Biochemist: The target is the queuosine biosynthesis protein QueD from Methanobrevibacter: MLTLVSEHRIYGCHKLKDQGGKCTQWHGHQYRVILTLQAPYKDLDYRNMIMDTYDIEAIFNEFIGVDHLNLNEFMDSENPTMEEMSKFFYDGLKDKIECLVSVGVYETPETGVTYTPME

The starting minibinder is: GNYKEYDFKSIEEAKEALKNANSDYEFKGIQESANELGLSDKEFMELFYDIVKYAKEKGVEFR

Folding the sequences together gives this model.
């Protein structure tokens, strides 16, 4: 099995429904979005690739549209958390990126959530 | 967190401060200090667009 990891960066702001403390304020982050693909070595294409990383980048950028997002609007969510983002991005990309096994979303370098479907 | 504290009287002062910001400490400080103004959703989005613009221009990772 081969694993391809592709990192993308977006700017997003969100306003989370009452989470205690400074609830109902906007916060902006630079998110790292980690796309993980897996395929057997025997399934490499004629270029010996799981998928061309330029194609991955193009598909991701088309899905995102712009790299500075109002996440509440983009996801139609009152609570666009890393958990919701990781699943939302997976669901939006799974039919366009073959062999996609997970999406990770990091709000800081130290803190992220990875969604891996059971299916 | 660790961020620079500002005392803004308007969103225009916050936008002006972005022009001189060169670090995550300063960009984060401008965002947090500007929230003390009680910005509308529209006003915050204008500021956030400028934050992204200046962070990219200066090669600064905004956290």
């Amino acid at each position: 099995m081969l694993t391809l990891v592709s990192e993308h960066r977006i700017y997003g702001c969100h306003k989370l429904k009452d989470q205690g403390g400074k609830c109902t304020q906007w916060h902006g982050h630079q998110y790292r979005v980690i796309l993980t693909l897996q395929a057997p070595y025997k399934d490499l294409d004629y270029r010996n690739m799981i998928m061309d990383t330029y194609d991955i980048e193009a598909i991701f950028n088309e899905f995102i549209g712009v790299d500075h997002l109002n996440l509440n609007e983009f996801m139609d969510s009152e609570n666009p958390t890393m958990e919701e983002m990781s699943k939302f991005f997976y669901d939006g990309l799974k039919d366009k990126i073959e062999c996609l096994v997970s999406v990770g979303v990091y709000e800081t370098p130290e803190t992220g959530v990875t969604y891996t479907p059971m299916e | 967190g660790n961020y620079k504290e500002y005392d803004f009287k308007s969103i225009e002062e916050a936008k002006e401060a972005l022009k001189n910001a060169n670090s995550d400490y300063e960009f984060k400080g401008i965002q947090e200090s500007a929230n003390e103004l009680g910005l509308s959703d529209k006003e915050f989005m204008e500021l956030f667009y400028d934050i992204v613009k200046y962070a990219k221009e200066k090669g600064v990772e905004f956290r």

Structural biologist: Every structure here, and every verdict on binding, is computed rather than measured.

Biochemist: Is complex formation favoured or disfavoured by the binder mutations K56→F, F62→V and R63→V?

Structural biologist: Disfavoured, in the prediction, so the parent sequence stays. In the parent, K56 lies against target Y11 and forms a salt bridge with target D67, while F62 and R63 rest along target G28, H29, Q30 and P109. Losing that charge pair or the F62 ring may matter, but the mutant cannot be placed reliably.

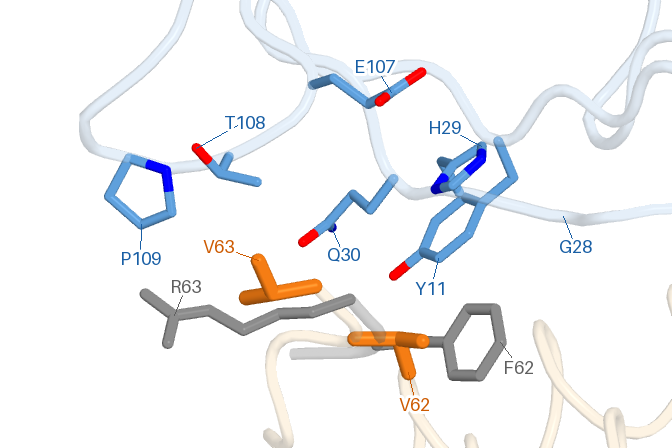
Binder mutations R63→V and F62→V near target G28, H29, Q30 and P109, with old side chains gray, new ones orange and target residues blue. Only one of the repeated predictions is pictured each time, with dashes for its possible hydrogen bonds; a bond that most other predictions lack is treated as absent in the text.

Biochemist: Is the binder worse than the parent sequence after Q31→E?

Structural biologist: No, it is predicted to bind better. In helix 2, glutamate keeps glutamine's hydrogen bond to the target's G28 backbone and adds contact with target H27, whose ring may suit a nearby negative charge. Binder R63 gains a backbone hydrogen bond to target H29, though binder E61 loses its salt bridge with target R9. This design becomes the parent.

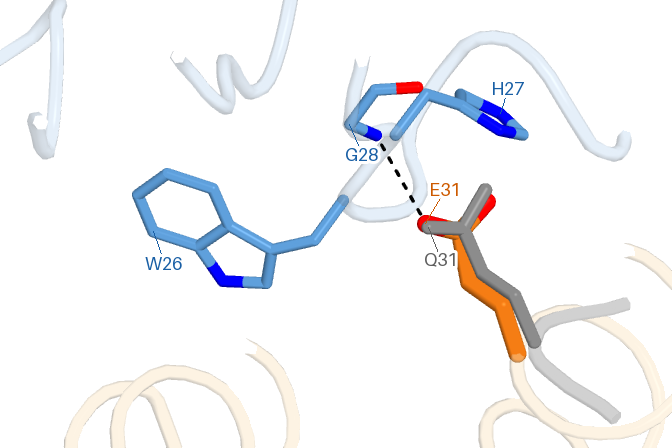
Binder mutation Q31→E beside target W26, H27 and G28.

Biochemist: Explain what Y49→H does to binding.

Structural biologist: It leaves predicted binding about the same, and is not kept. The helix 3 tyrosine leans on target H68, whereas histidine only grazes it, suggesting that this contact contributes little.

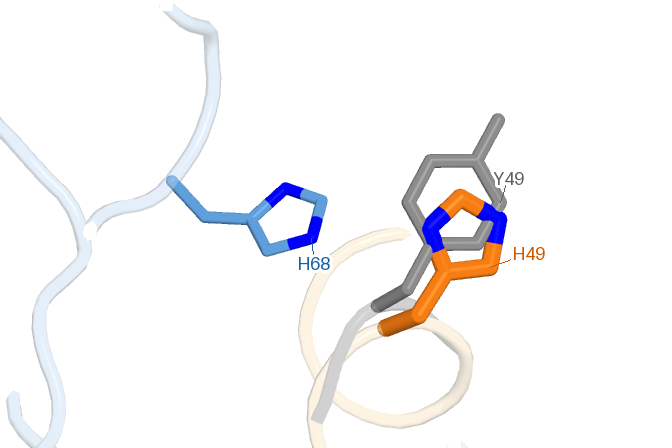
Binder mutation Y49→H beside target H68.

Biochemist: Do E31→M, F48→T and F62→L favour or disfavour the complex?

Structural biologist: They strongly disfavour it in the model, and are dropped. No dependable structure emerges, but the design removes the glutamate that bonds to target G28, the F48 ring covering target Y11, G12 and C13, and the F62 ring against target H29. Any of these losses could contribute.

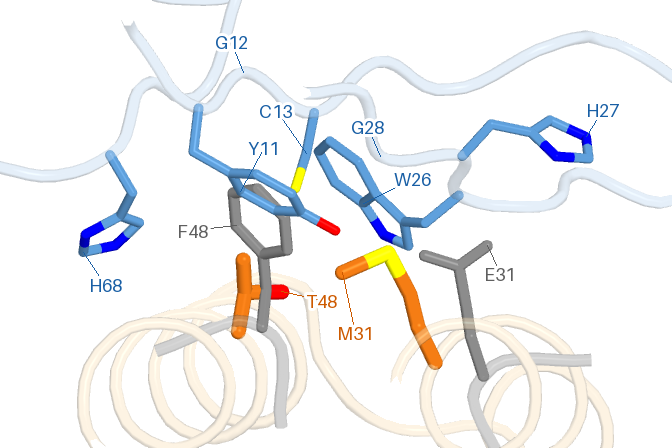
Binder mutations F48→T and E31→M among target Y11, G12, C13, H27 and G28.

Biochemist: Is the binder worse after N35→Q, F48→W and R63→Q?

Structural biologist: Yes, it is expected to bind worse, so the parent stands. Q35 still bonds to the target's W26 backbone but loses asparagine's contact with target Q25. W48 covers most of phenylalanine's patch, without target H68, and Q63 gives up a salt bridge with target E110. This design cannot separate their effects.

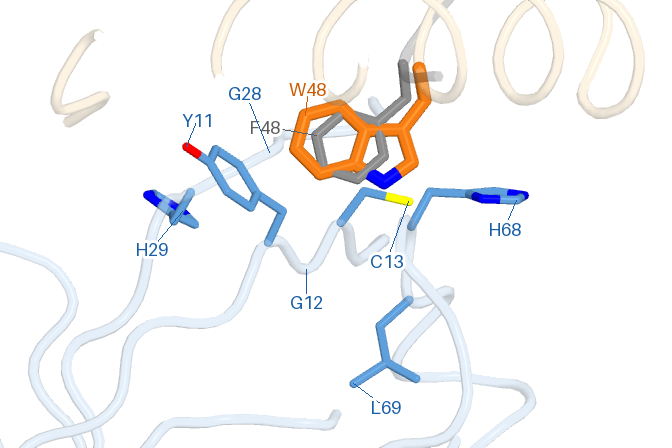
Binder mutation F48→W among target Y11, G12, C13, G28 and H68.

Biochemist: What do E31→L and K56→T do to binding?

Structural biologist: They greatly impair modelled binding, and neither is kept. L31 touches target G28, but its side chain cannot hydrogen-bond, and contact with target H27 disappears. The short, neutral T56 hardly reaches target Y11 and loses the salt bridge with target D67. Both lost polar links plausibly matter.

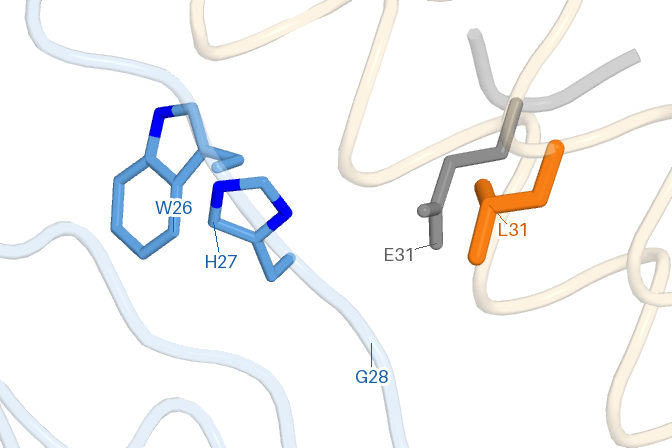
Binder mutation E31→L beside target W26, H27 and G28.

Biochemist: Is complex formation favoured or disfavoured by V52→L?

Structural biologist: Strongly disfavoured, by prediction, so valine stays. Both side chains sit against target Y11 and H68, but with leucine, binder K56, a helical turn away, loses target Y11 and D67. The extra bulk probably disturbs the fit, despite new contacts from binder E61 to target R9 and Q30.

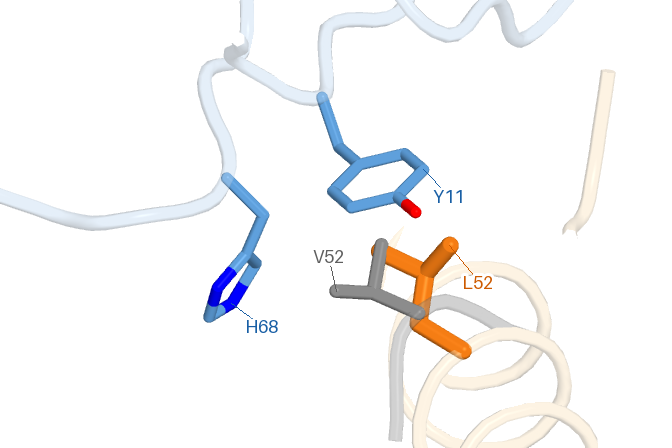
Binder mutation V52→L beside target Y11 and H68.

Biochemist: Does E31→N make a worse binder than the parent sequence?

Structural biologist: Yes, far worse in the prediction, so glutamate remains. There is no trustworthy arrangement to inspect. Asparagine is shorter than both glutamate and glutamine, so it may fall short of the target's G28 backbone.

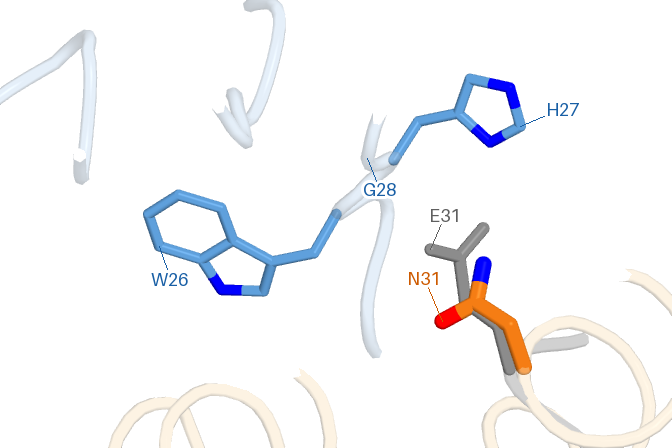
Binder mutation E31→N beside target W26, H27 and G28.

Biochemist: Explain the effect of F44→L.

Structural biologist: It severely impairs computed binding and is discarded. The phenylalanine, in helix 3, spans target C13 and W26, while leucine retains only W26. A broad, flat ring seems needed to cover both.

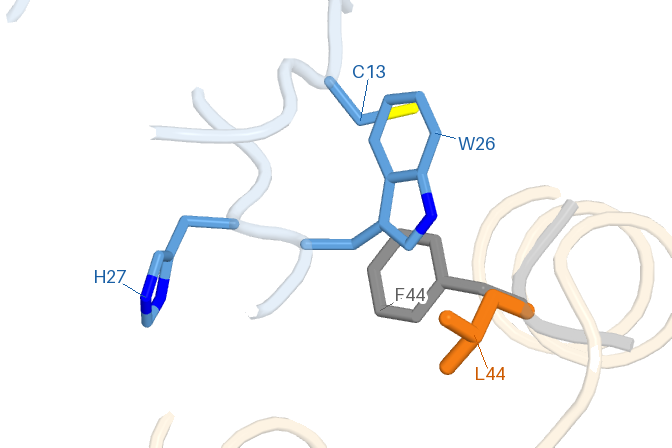
Binder mutation F44→L beside target C13, W26 and H27.

Biochemist: Do E31→M, E32→I and V52→L favour or disfavour complex formation?

Structural biologist: They are predicted to disfavour it heavily, and the parent stays. The new contacts are uncertain, but hydrophobic side chains cannot reproduce E31's hydrogen bond to target G28 or E32's salt bridge with target K22. V52→L is also costly by itself.

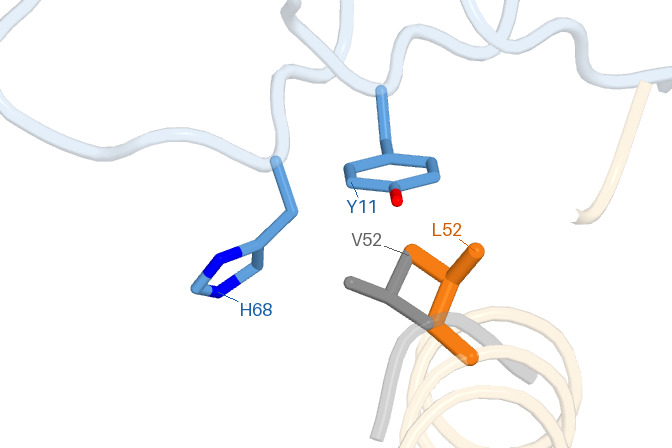
Binder mutation V52→L with target Y11 and H68.

Biochemist: Is the binder worse after A55→F?

Structural biologist: Yes, it is modelled to bind worse, so the mutation is dropped. Alanine only brushes target Y11, and phenylalanine makes fuller contact. However, binder F62 and R63 lose backbone hydrogen bonds to target Q30 and H29, suggesting that the large ring nudges the binder's tail aside.

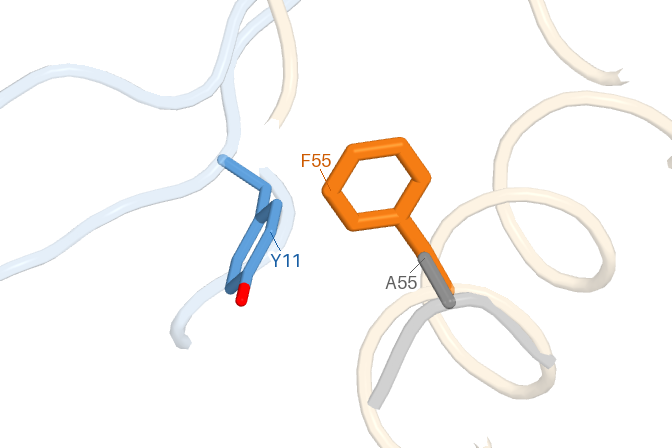
Binder mutation A55→F beside target Y11.

Biochemist: Explain what E32→G, D41→T and F62→E do to binding.

Structural biologist: They sharply impair predicted binding, and none is kept. In the parent, E32 pairs with target K22, D41 hydrogen-bonds to target W26, and F62 lies over target G28 and H29. The mutant's placement is unreliable, but glycine may loosen helix 2, threonine may miss that bond, and glutamate puts a charge where a ring fits.

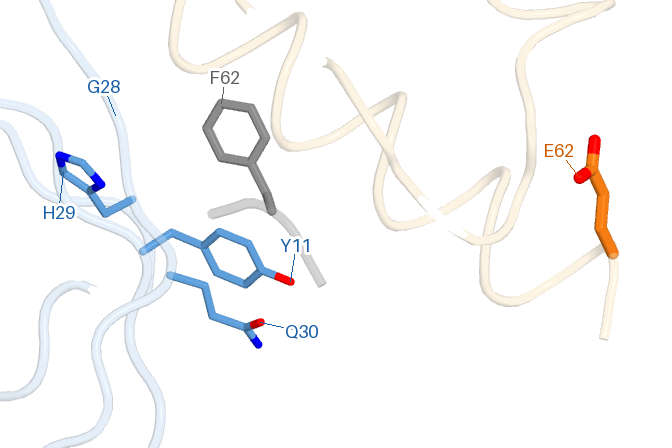
Binder mutation F62→E, overlaid on the parent's pose, near target Y11, G28, H29 and Q30.

Biochemist: Is the complex favoured or disfavoured by F48→W and A55→V?

Structural biologist: Favoured, according to the prediction, and this design becomes the parent sequence. Like phenylalanine, W48 covers target Y11, G12, C13 and G28, but its ring NH also allows a hydrogen bond to the target's L69 backbone. V55 meets target Y11 more fully than alanine, without breaking the tail's bonds as F55 does. The earlier W48 design lacks the L69 bond and fares worse, so context seems important, and neither mutation earns sole credit.

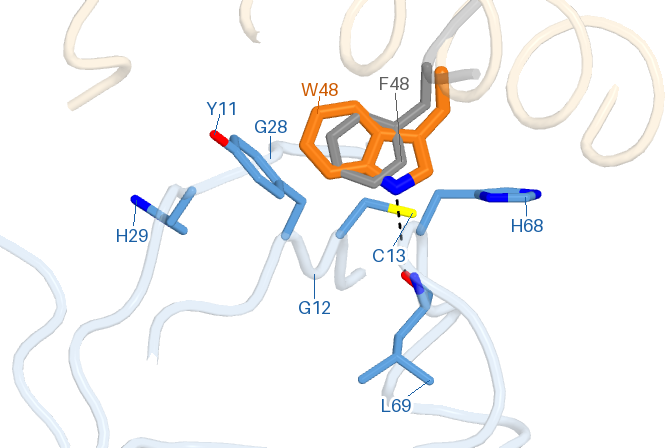
Binder mutation F48→W among target Y11, G12, C13, G28 and L69.

Biochemist: Is the binder worse after N2→P, D50→H and R63→Q?

Structural biologist: No, it is expected to bind better, and all three carry forward. Positions 2 and 50 make no lasting target contact before or after. Q63 keeps arginine's contacts with target H29 and P109 but loses the bridge to target E110. Elsewhere, binder V52 reaches target D67 and binder E61 bonds to target Q30, while binder E32 loses a bond to target H27. These shifts do not clearly explain the gain.

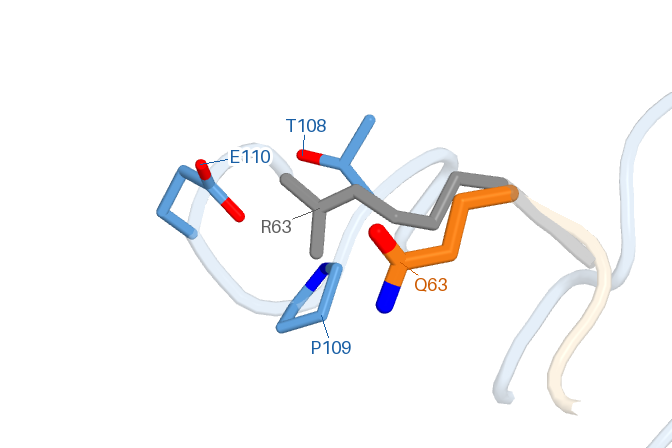
Binder mutation R63→Q near target T108, P109 and E110.

Biochemist: What do E31→Q, W48→F and Q63→R do to binding?

Structural biologist: They greatly weaken predicted binding, so the parent stands. Q31 loses target H27, F48 cannot bond to target L69, and R63 regains target E110 but loses the backbone bond to target H29. This fits useful roles for E31 and W48, without isolating either.

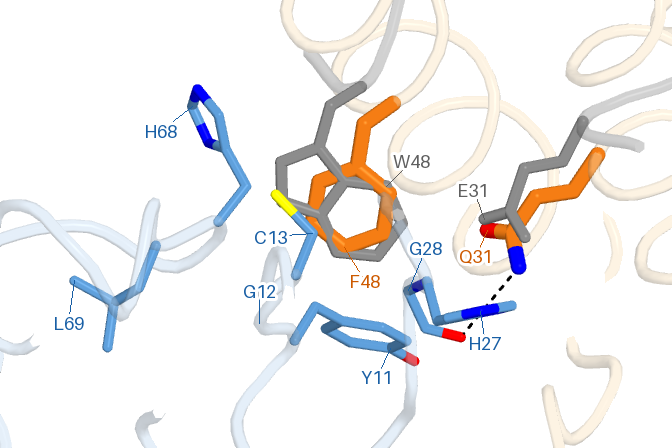
Binder mutations W48→F and E31→Q among target Y11, C13, H27, G28 and L69.

Biochemist: Is complex formation favoured or disfavoured by W48→Y?

Structural biologist: Strongly disfavoured in the model, so tryptophan stays. Tyrosine covers the same patch but bonds to the backbone of target G12 and H29 instead of L69. Binder M45, V52 and E61 also lose contacts with target W26, D67 and Q30, respectively. Tryptophan's shape and donor position probably suit the surrounding interface better.

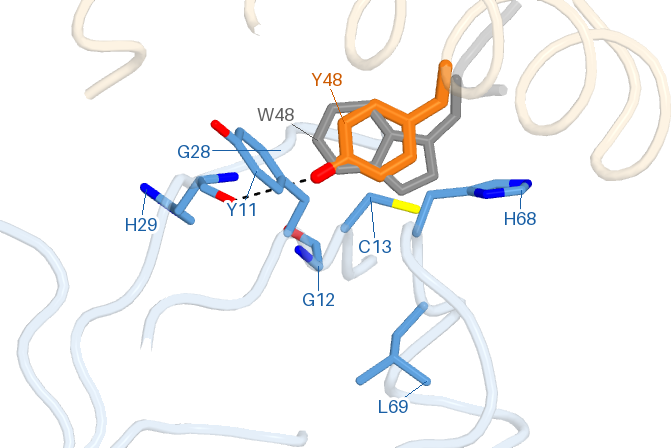
Binder mutation W48→Y among target Y11, G12, H29, H68 and L69.

Biochemist: Which design is best overall?

Structural biologist: The one carrying N2→P, Q31→E, F48→W, D50→H, A55→V and R63→Q, which is predicted to bind far better than the start, with a confidently modelled interface: GPYKEYDFKSIEEAKEALKNANSDYEFKGIEESANELGLSDKEFMELWYHIVKYVKEKGVEFQ

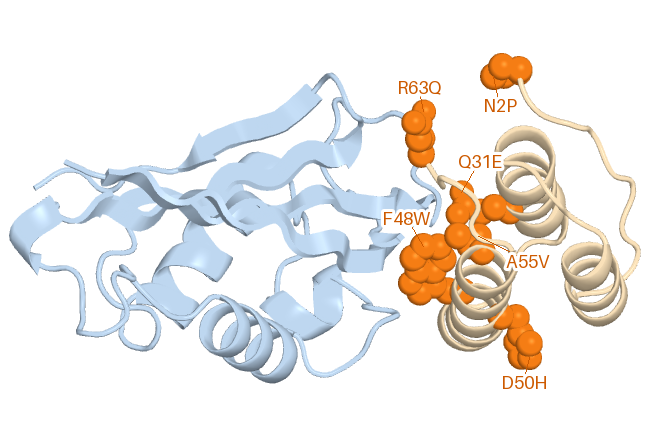
The whole final complex, with the target pale blue, the binder pale orange and side chains that differ from the start as orange spheres.

Biochemist: What does this target want from a binder?

Structural biologist: The predictions favour a closely fitted hydrophobic face on binder helix 3. That means phenylalanine at 44 across target C13 and W26, tryptophan at 48 bonding to the target's L69 backbone, and compact valines at 52 and 55 against target Y11.

Around that face, they favour glutamate at binder position 31, reaching target H27 and G28. The best design also retains binder K56 paired with target D67, binder N35 and D41 bonded to target W26, and binder F62 along target G28 to Q30, though support for these comes only from combined mutations. Binder position 49 tolerates histidine.

The predictions argue against shorter or hydrophobic side chains at binder position 31, leucine at 44 or 52, tyrosine at 48, and a bulky ring at 55, where a fuller local contact appears to cost the tail its backbone bonds.